User: I have a nanobody designed against a bacterial BolA family transcriptional regulator.

Target: MTTAERIETILKERLHPAHLELRDESDRHKGHPGAASGGGHFNIFIVSAAFEGRSVLEQHRMVNEALRDLFGPDIHALALKTVPLSQWSSHSDAGPR

Starting design: QVQLAESGGGLVQPGGSLRLSCSASGGLLILYDVGWYRQAPGKQRELVASIDRFPDGRTNYADSVKGRFTISRDNVEKRVYLEMNNLKPEDTAVYYCNAKQLSREYWGQGTQVTVSS

Predicted complex (target, then binder):
């Protein structure tokens, strides 16, 4: 299982996202001449009802807590954009409703 | 129903600077891939700069503006900016903000930038 697949599995189980996008940015970070470090760099865009009524800081803490066991050997750096579901609902595929 | 509004256009001398701003009502720009496009009279609309919706905000620039223009987000002000430096007469155009999210796309009304002595 790749680190990206493990991240997706954990976040789906813990936070039940309505939308989840993950970008592995490990190759784009300067100062990494190949496999010098153990962990990767990940960017996450995640939408969840679990974020409702919480500050952005609290939302980020929820994600970090869910992934805490991956930090170090698997995740070196994590950048997050967390979105409460109510702010995401405008992109329905159903058209006018 | 996202509505986009541009501001910051105007008349400036060659070599001058302007800062364009895009804001949204009915939605949050932070959730969108955002681009600045421009259209000069008699020419097709062209992409100038874009910034995607990921946390690190990957950017793209037209070759004609690289090193002179900078796109950025301000999540506190909920705006996307285009900093335009070392402006040239060839930059004269109506500049449009564009926001895309999956199948949805929105355009602003445009703001005129004129670079003339």
């Amino acid at each position: 299982m790749t680190t990206a697949e493990r991240i997706e599995t954990i976040l789906k189980e813990r936070l039940h996202p309505a939308h989840l996008e993950l970008r592995d940015e490990s190759d784009r970070h300067k100062g990494h001449p190949g496999a010098a470090s153990g962990g990767g760099h990940f960017n996450i865009f995640i939408v969840s009802a679990a974020f409702e009524g919480r500050s952005v800081l609290e939302q980020h803490r929820m994600v970090n807590e869910a992934l805490r066991d991956l930090f170090g050997p698997d995740i070196h750096a994590l950048a997050l954009k967390t979105v409460p579901l109510s702010q995401w609902s405008s992109h329905s595929d159903a058209g006018p409703r | 129903q996202v509505q986009l509004a541009e501001s910051g256009g105007g008349l400036v001398q060659p070599g001058g600077s302007l800062r364009l701003s895009c804001s949204a009502s009915g939605g949050l720009l932070i959730l969108y891939d955002v681009g600045w496009y421009r259209q000069a009279p008699g020419k097709q609309r062209e992409l100038v700069a874009s910034i995607d919706r990921f946390p690190d905000g990957r950017t793209n620039y037209a070759d004609s503006v690289k090193g002179r223009f900078t796109i950025s987000r301000d999540n506190v002000e909920k705006r996307v900016y285009l900093e335009m430096n070392n402006l040239k007469p060839e930059d004269t155009a109506v500049y449009y903000c564009n926001a895309k999210q999956l199948s949805r796309e929105y355009w602003g009304q445009g703001t005129q930038v004129t670079v003339s002595s």

How does it sit?

Advisor: The structures are computed, and each gain or loss in binding reflects how a structure prediction model rates that variant's interface, with nothing measured. Numbering runs sequentially along each chain, without an antibody scheme.

The binder's CDR2 lies across the target's strands. Its Asp52, Arg53 and Arg58 form salt bridges with target Arg23, Glu21 and Glu25, respectively, while Phe54 and Pro55 pack against the sheet. In CDR1, Leu31 rests on target Phe45 and Val83, and CDR3 reaches the target's helical Trp88 and His91.

User: What happens in a mutant with Phe54Gln and Pro55Phe?

Advisor: Phe54 packs against target Glu21, Leu22, Arg23 and Asn43, and Pro55 against Asn43, Ile44, Ala79, Leu80 and Lys81. The pair is predicted to be strongly deleterious, so the starting design remains the current lead. No reliable pose emerges. Glutamine may give up nonpolar packing, or phenylalanine may crowd the proline's site.

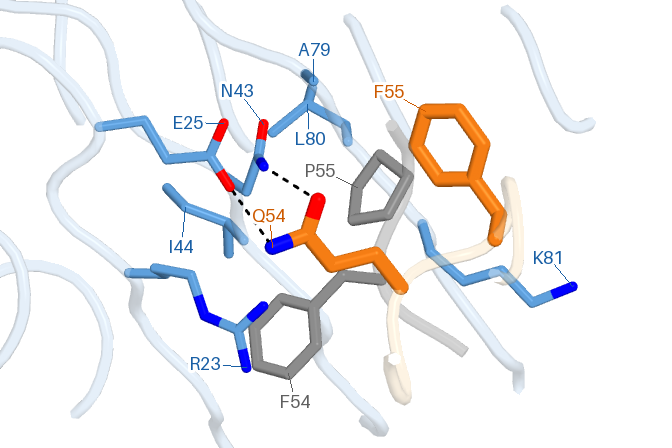
Phe54Gln and Pro55Phe near target Arg23, Asn43 and Leu80, with old side chains gray, new ones orange and target residues blue. These views use one predicted model apiece and draw its polar contacts as dashes; a bond that most other predictions lack is treated as absent in the text.

User: And Phe54Leu with Gln101Arg?

Advisor: Phe54 has those same contacts, while Gln101, in CDR3, leans on target Trp88 and hydrogen-bonds to His91. This mutant is predicted to be beneficial and becomes the current lead. Leu54 packs on target Glu21, Arg23 and Phe45. Arg101 lies against Trp88 and His91, bonding to the latter's backbone. Binder Asp56 also gains a hydrogen bond to target His41, and binder Arg104 meets target Asp93. Leucine may fit the sheet better and arginine's length may suit the helix, but neither is tested alone.

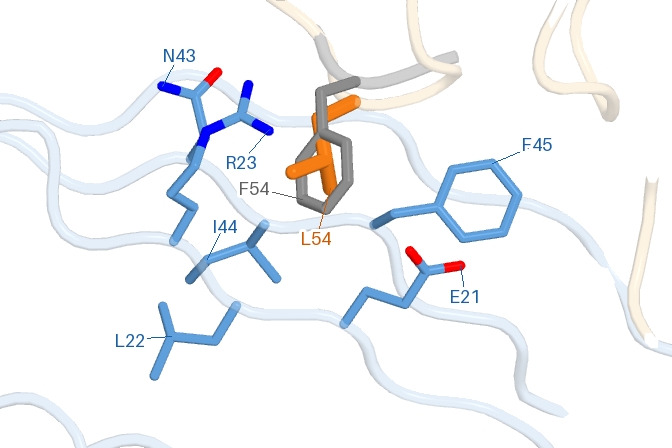
Phe54Leu beside target Glu21, Arg23 and Phe45.

User: What about Gly57Arg and Arg101Phe?

Advisor: Gly57 only grazes target Arg23, and Arg101 holds Trp88 and His91. These changes are predicted to be strongly deleterious and are dropped. The complex cannot be placed with confidence. Phenylalanine cannot donate arginine's hydrogen bond, and a positive charge at 57 could repel target Arg23.

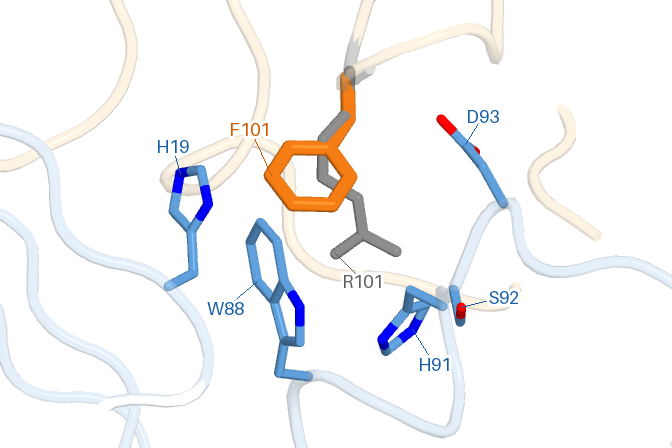
Arg101Phe, laid onto the earlier pose, near target Trp88 and His91.

User: How do Leu28Trp and Leu102Phe fare?

Advisor: Leu28 in CDR1 touches target His91, and Leu102 in CDR3 touches Asp93. The combination is predicted to be highly deleterious, leaving the current lead in place. There is no dependable pose to inspect, though larger rings may be hard to accommodate at this end of the site.

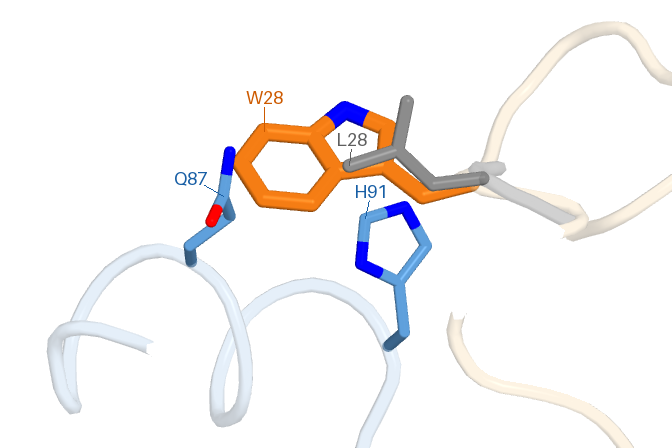
Leu28Trp, overlaid on the earlier pose, near target Gln87 and His91.

User: Suppose we take Tyr32His and Arg58Asn.

Advisor: Tyr32 brushes target His91. Arg58 pairs with target Glu25 and packs on Arg23 despite their like charges. The mutant is predicted to be deleterious and is set aside. His32 makes no lasting contact, Asn58 hydrogen-bonds to target Arg23 and Arg28, and binder Asp56 loses its bond to target His41. The new bonds may not make up for the missing salt bridge.

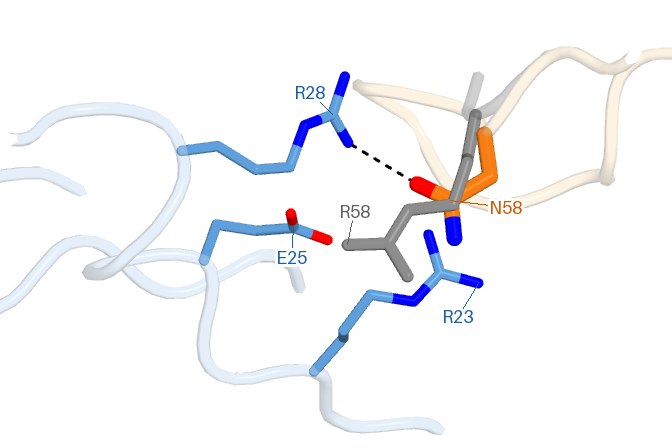
Arg58Asn among target Arg23, Glu25 and Arg28.

User: What do Pro55Gly and Arg58Lys do?

Advisor: Pro55 nestles between target Asn43 and Leu80, and Arg58 bridges to Glu25. Together the changes are predicted to be severely deleterious, and neither is kept. The pose becomes uncertain. Since lysine preserves the charge, I suspect glycine, which removes both the proline's packing and its restraint on the loop.

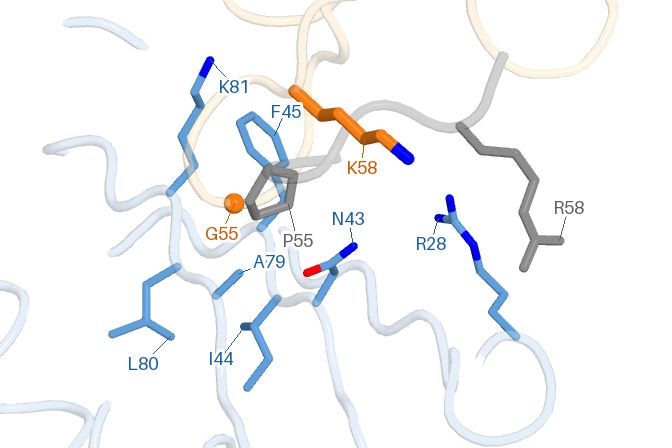
Pro55Gly and Arg58Lys with target Arg28, Asn43 and Leu80.

User: And Gly27Arg plus Arg58Ser?

Advisor: Gly27 has a glancing contact with target His91, while Arg58 engages Arg23 and Glu25. This pair is predicted to be deleterious, so the current lead stands. Arg27 finds no stable partner, Ser58 scarcely reaches target Arg23, and binder Asp56 again lets go of target His41. The resemblance to the Asn58 mutant suggests that the Glu25 salt bridge helps seat CDR2.

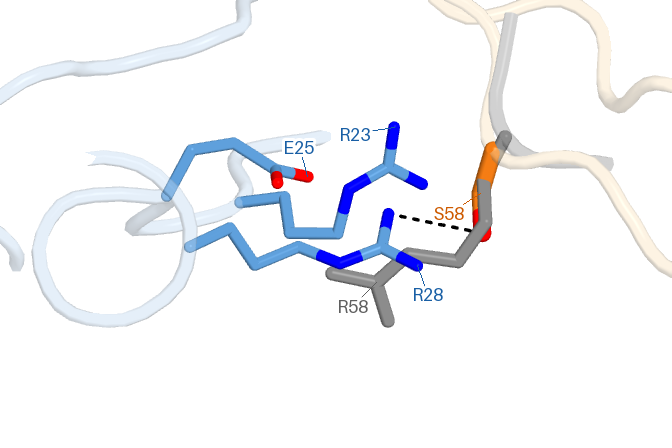
Arg58Ser near target Arg23, Glu25 and Arg28.

User: What about Ile30Tyr with Leu102Thr?

Advisor: Ile30 makes a backbone hydrogen bond to target Lys81, and Leu102 rests on Asp93. The changes are predicted to be beneficial, and both join the current lead. Tyr30 keeps the backbone bond, packs against Lys81 and hydrogen-bonds to target Gln87, whereas Thr102 has no consistent contact. A ring lying along the lysine is a plausible source of the gain, though threonine could help indirectly.

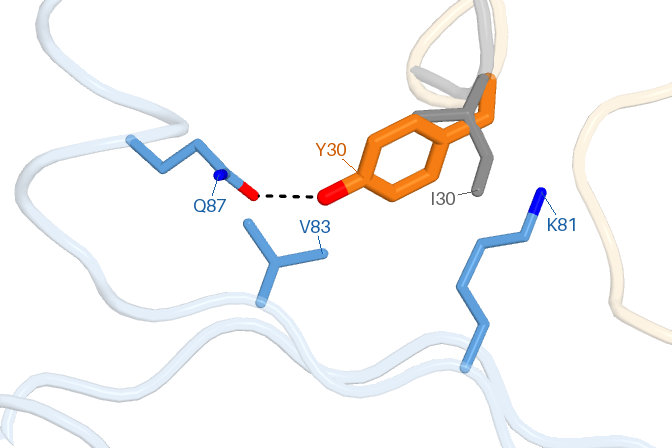
Ile30Tyr beside target Lys81, Val83 and Gln87.

User: How about Asp52Tyr and Arg104Asn?

Advisor: Asp52 forms a salt bridge with target Arg23. Arg104 now forms one with target Asp93, along with packing and a backbone hydrogen bond. The mutant is predicted to be strongly deleterious and is discarded. No convincing pose remains. Both charge pairs are removed at once, and tyrosine adds bulk to CDR2, so the cause is ambiguous.

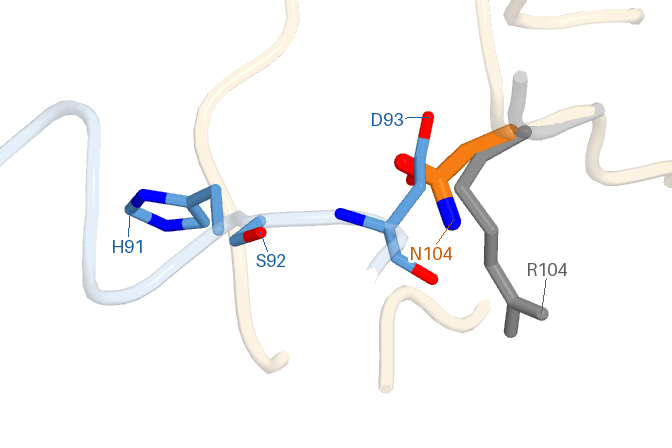
Arg104Asn, placed on the earlier pose, near target His91, Ser92 and Asp93.

User: What happens with Arg58Asp and Arg101Trp?

Advisor: Arg58 pairs with target Glu25, close to Arg23 and Arg28. Arg101 packs on target Trp88 and His91, bonds to their backbones and bridges to Asp93. Replacing both is predicted to be highly deleterious, and the current lead is unchanged. The binder has no trustworthy placement. Aspartate may repel Glu25, while rigid tryptophan probably cannot reproduce arginine's bonds.

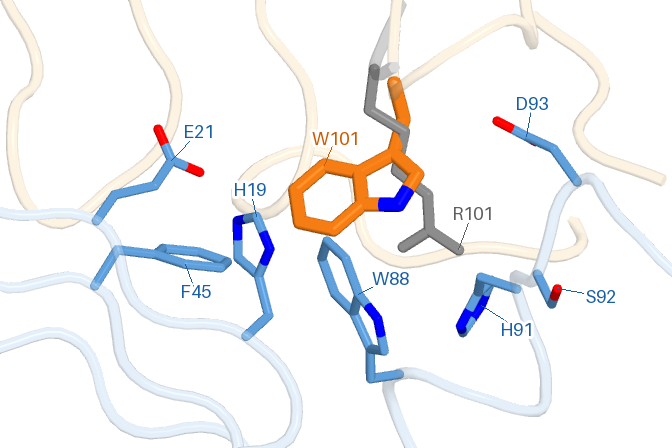
Arg101Trp, laid onto the earlier pose, near target Trp88, His91 and Asp93.

User: And Asp56Glu with Arg104Ile?

Advisor: Asp56 packs on target Asn43 and makes a backbone hydrogen bond to it, and Arg104 holds Asp93. This combination is predicted to be beneficial and becomes the current lead. Glu56 keeps the backbone bond, hydrogen-bonds to target His29, His41 and Asn43, and packs on His41, Asn43 and Ala79. Ile104 only skims target His91, Ser92 and Asp93. Glutamate's extra methylene probably brings the histidines within reach, and the Asp93 salt bridge appears dispensable here.

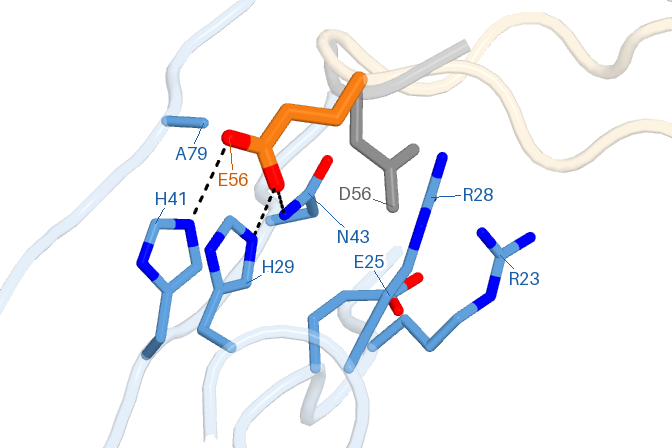
Asp56Glu with target His29, His41, Asn43 and Ala79.

User: What about Leu54Trp and Pro55Phe?

Advisor: Leu54 sits on target Glu21, Arg23 and Phe45, with Pro55 alongside against Asn43 and Leu80. The pair is predicted to be severely deleterious and goes no further. As in the earlier Phe55 mutant, no credible pose appears. Two adjacent large rings may hold the loop off the sheet.

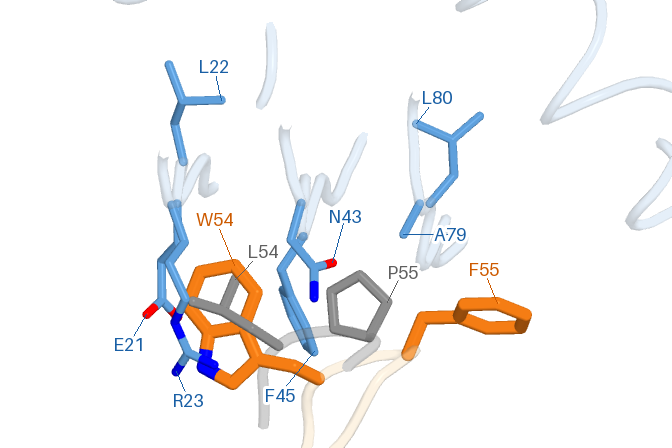
Leu54Trp and Pro55Phe near target Arg23, Phe45 and Leu80.

User: How do Asp52Pro and Arg101Phe fare?

Advisor: Asp52 pairs with target Arg23, and Arg101 now packs on Trp88 and bonds to its backbone. These changes are predicted to be strongly deleterious, so neither carries forward. The pose is unresolved. Both polar links are removed, and proline could also distort CDR2.

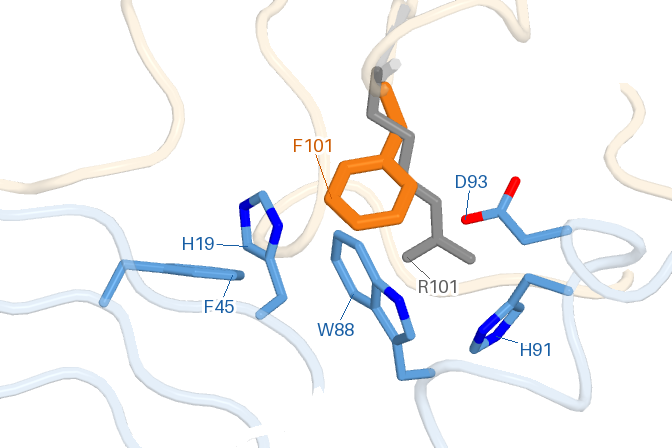
Arg101Phe, overlaid on the earlier pose, near target Phe45, Trp88 and His91.

User: Suppose we take Leu54Phe and Glu56Asp.

Advisor: Leu54 touches target Glu21, Arg23 and Phe45, while Glu56 bonds to His29, His41 and Asn43. Restoring these starting residues is predicted to be deleterious, and the current lead stays. Phe54 trades Phe45 for target Leu22 and Asn43, and Asp56 retains only Asn43. That supports the leucine and glutamate as a pair, probably through better fit and reach, without dividing the credit.

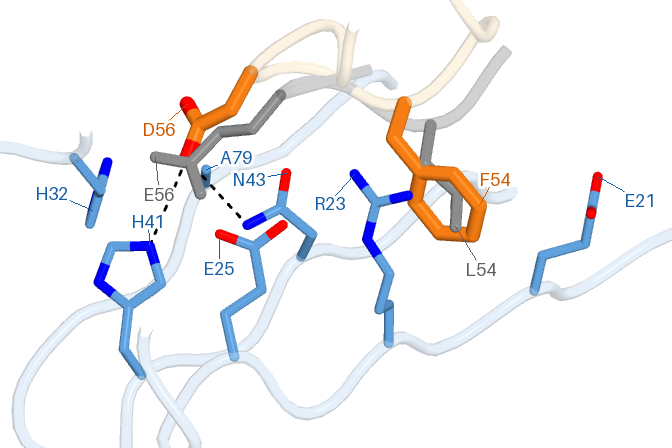
Leu54Phe and Glu56Asp among target Glu21, Arg23, His41 and Asn43.

User: What do Leu31Ala and Glu56His do?

Advisor: Leu31 packs on target Phe45, Val83 and Trp88, and Glu56 links His29, His41 and Asn43. The mutant is predicted to be highly deleterious and is dropped. The binder shifts: Ala31 has no steady partner, His56 just grazes target Met1, and binder Tyr30 stops packing on target Lys81. Weakening a hydrophobic anchor and a polar one together probably unseats it.

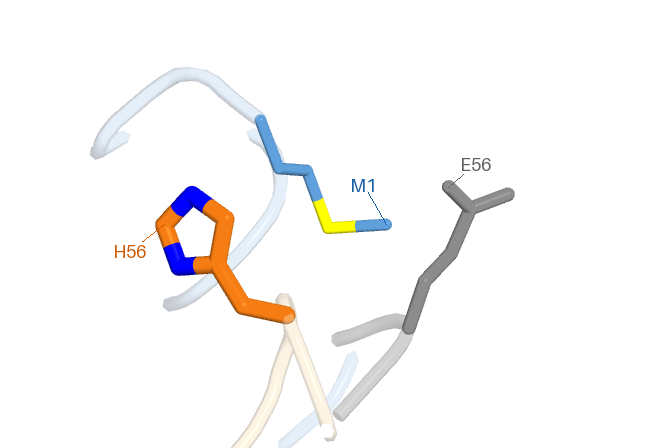
Glu56His near target Met1, with the old binder laid onto the new pose.

User: And Leu31Ala with Pro55Leu?

Advisor: Leu31 covers that same hydrophobic patch, and Pro55 contacts target Asn43, Ile44 and Ala79 through Lys81. This pair is predicted to be deleterious and is not kept. Ala31 still touches target Phe45 and Trp88, but Leu55 meets only Ala79 and Leu80. Binder Tyr30 and Arg53 gain packing on target Val83 and Glu21, respectively. However, binder Glu56 loses target His41 and a bond to Asn43, and nears the like-charged Glu25. Proline may therefore help position its neighbor. Ala31 evidently need not displace the binder, which points to His56 in the previous shift.

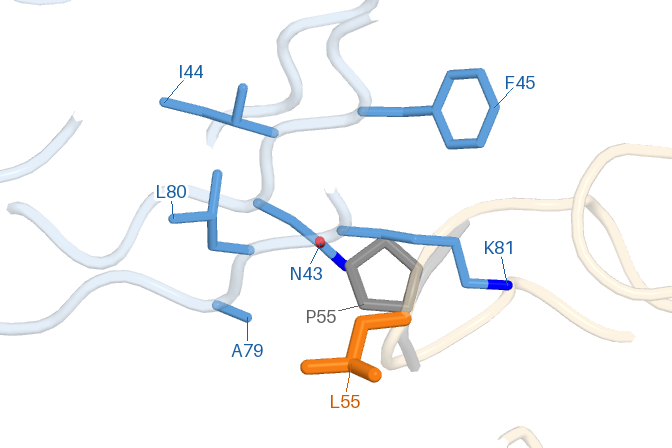
Pro55Leu near target Asn43, Ala79 and Leu80.

User: What about Gly26Asp and Arg101Leu?

Advisor: Gly26 lightly touches target His91, and Arg101 holds Trp88. The changes are predicted to be strongly deleterious, so the current lead holds. No reliable pose forms. Like the other hydrophobic replacements at 101, leucine may fail for lack of a side-chain hydrogen bond, although each comes with a second change.

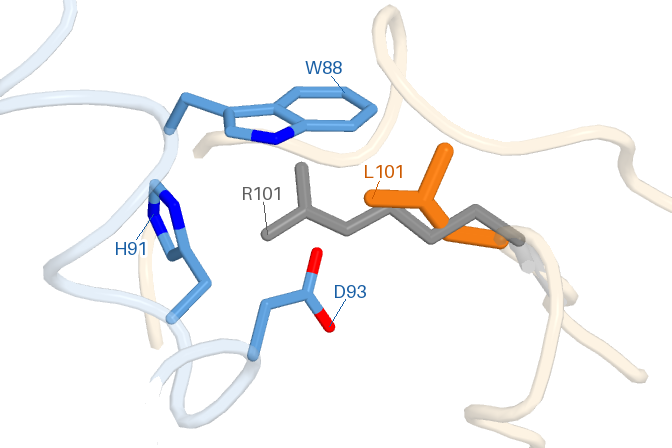
Arg101Leu, placed on the earlier pose, near target Trp88, His91 and Asp93.

User: Which design comes out best overall?

Advisor: The one carrying Ile30Tyr, Phe54Leu, Asp56Glu, Gln101Arg, Leu102Thr and Arg104Ile. Relative to the start, the set is predicted to be strongly beneficial, with a confidently modelled interface.

Final design: QVQLAESGGGLVQPGGSLRLSCSASGGLLYLYDVGWYRQAPGKQRELVASIDRLPEGRTNYADSVKGRFTISRDNVEKRVYLEMNNLKPEDTAVYYCNAKRTSIEYWGQGTQVTVSS

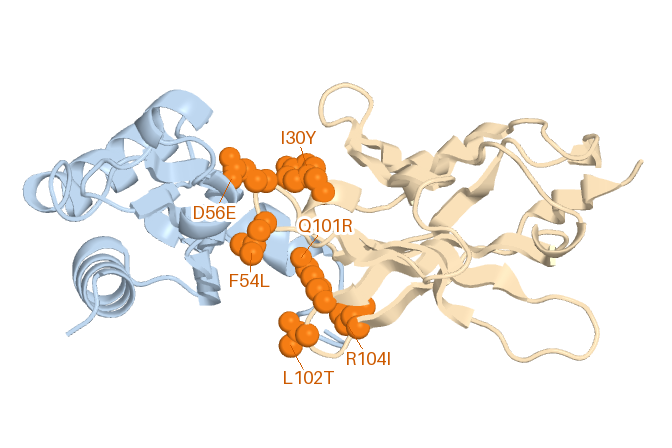
The whole final complex, with the target pale blue, the binder pale orange and side chains that differ from the start as orange spheres.

User: What does this target want from a binder?

Advisor: The predictions favor a close-fitting CDR2 on the sheet: a medium-sized hydrophobic leucine at 54, a compact, rigid proline at 55, and a glutamate at 56 long enough to reach target His29 and His41. Around them, binder Asp52, Arg53 and Arg58 complement the charges of target Arg23, Glu21 and Glu25.

In CDR1, they favor Tyr30 against target Lys81 and Leu31 on target Phe45, Val83 and Trp88. In CDR3, arginine at 101 both packs on Trp88 and bonds to its backbone, while 102 and 104 need little contact.

They disfavor replacing Pro55, losing the charges at 52 or 58, hydrophobic residues at 101, and added bulk at 28 and 102 together. Since every mutant pairs two changes, these preferences for individual positions remain inferences.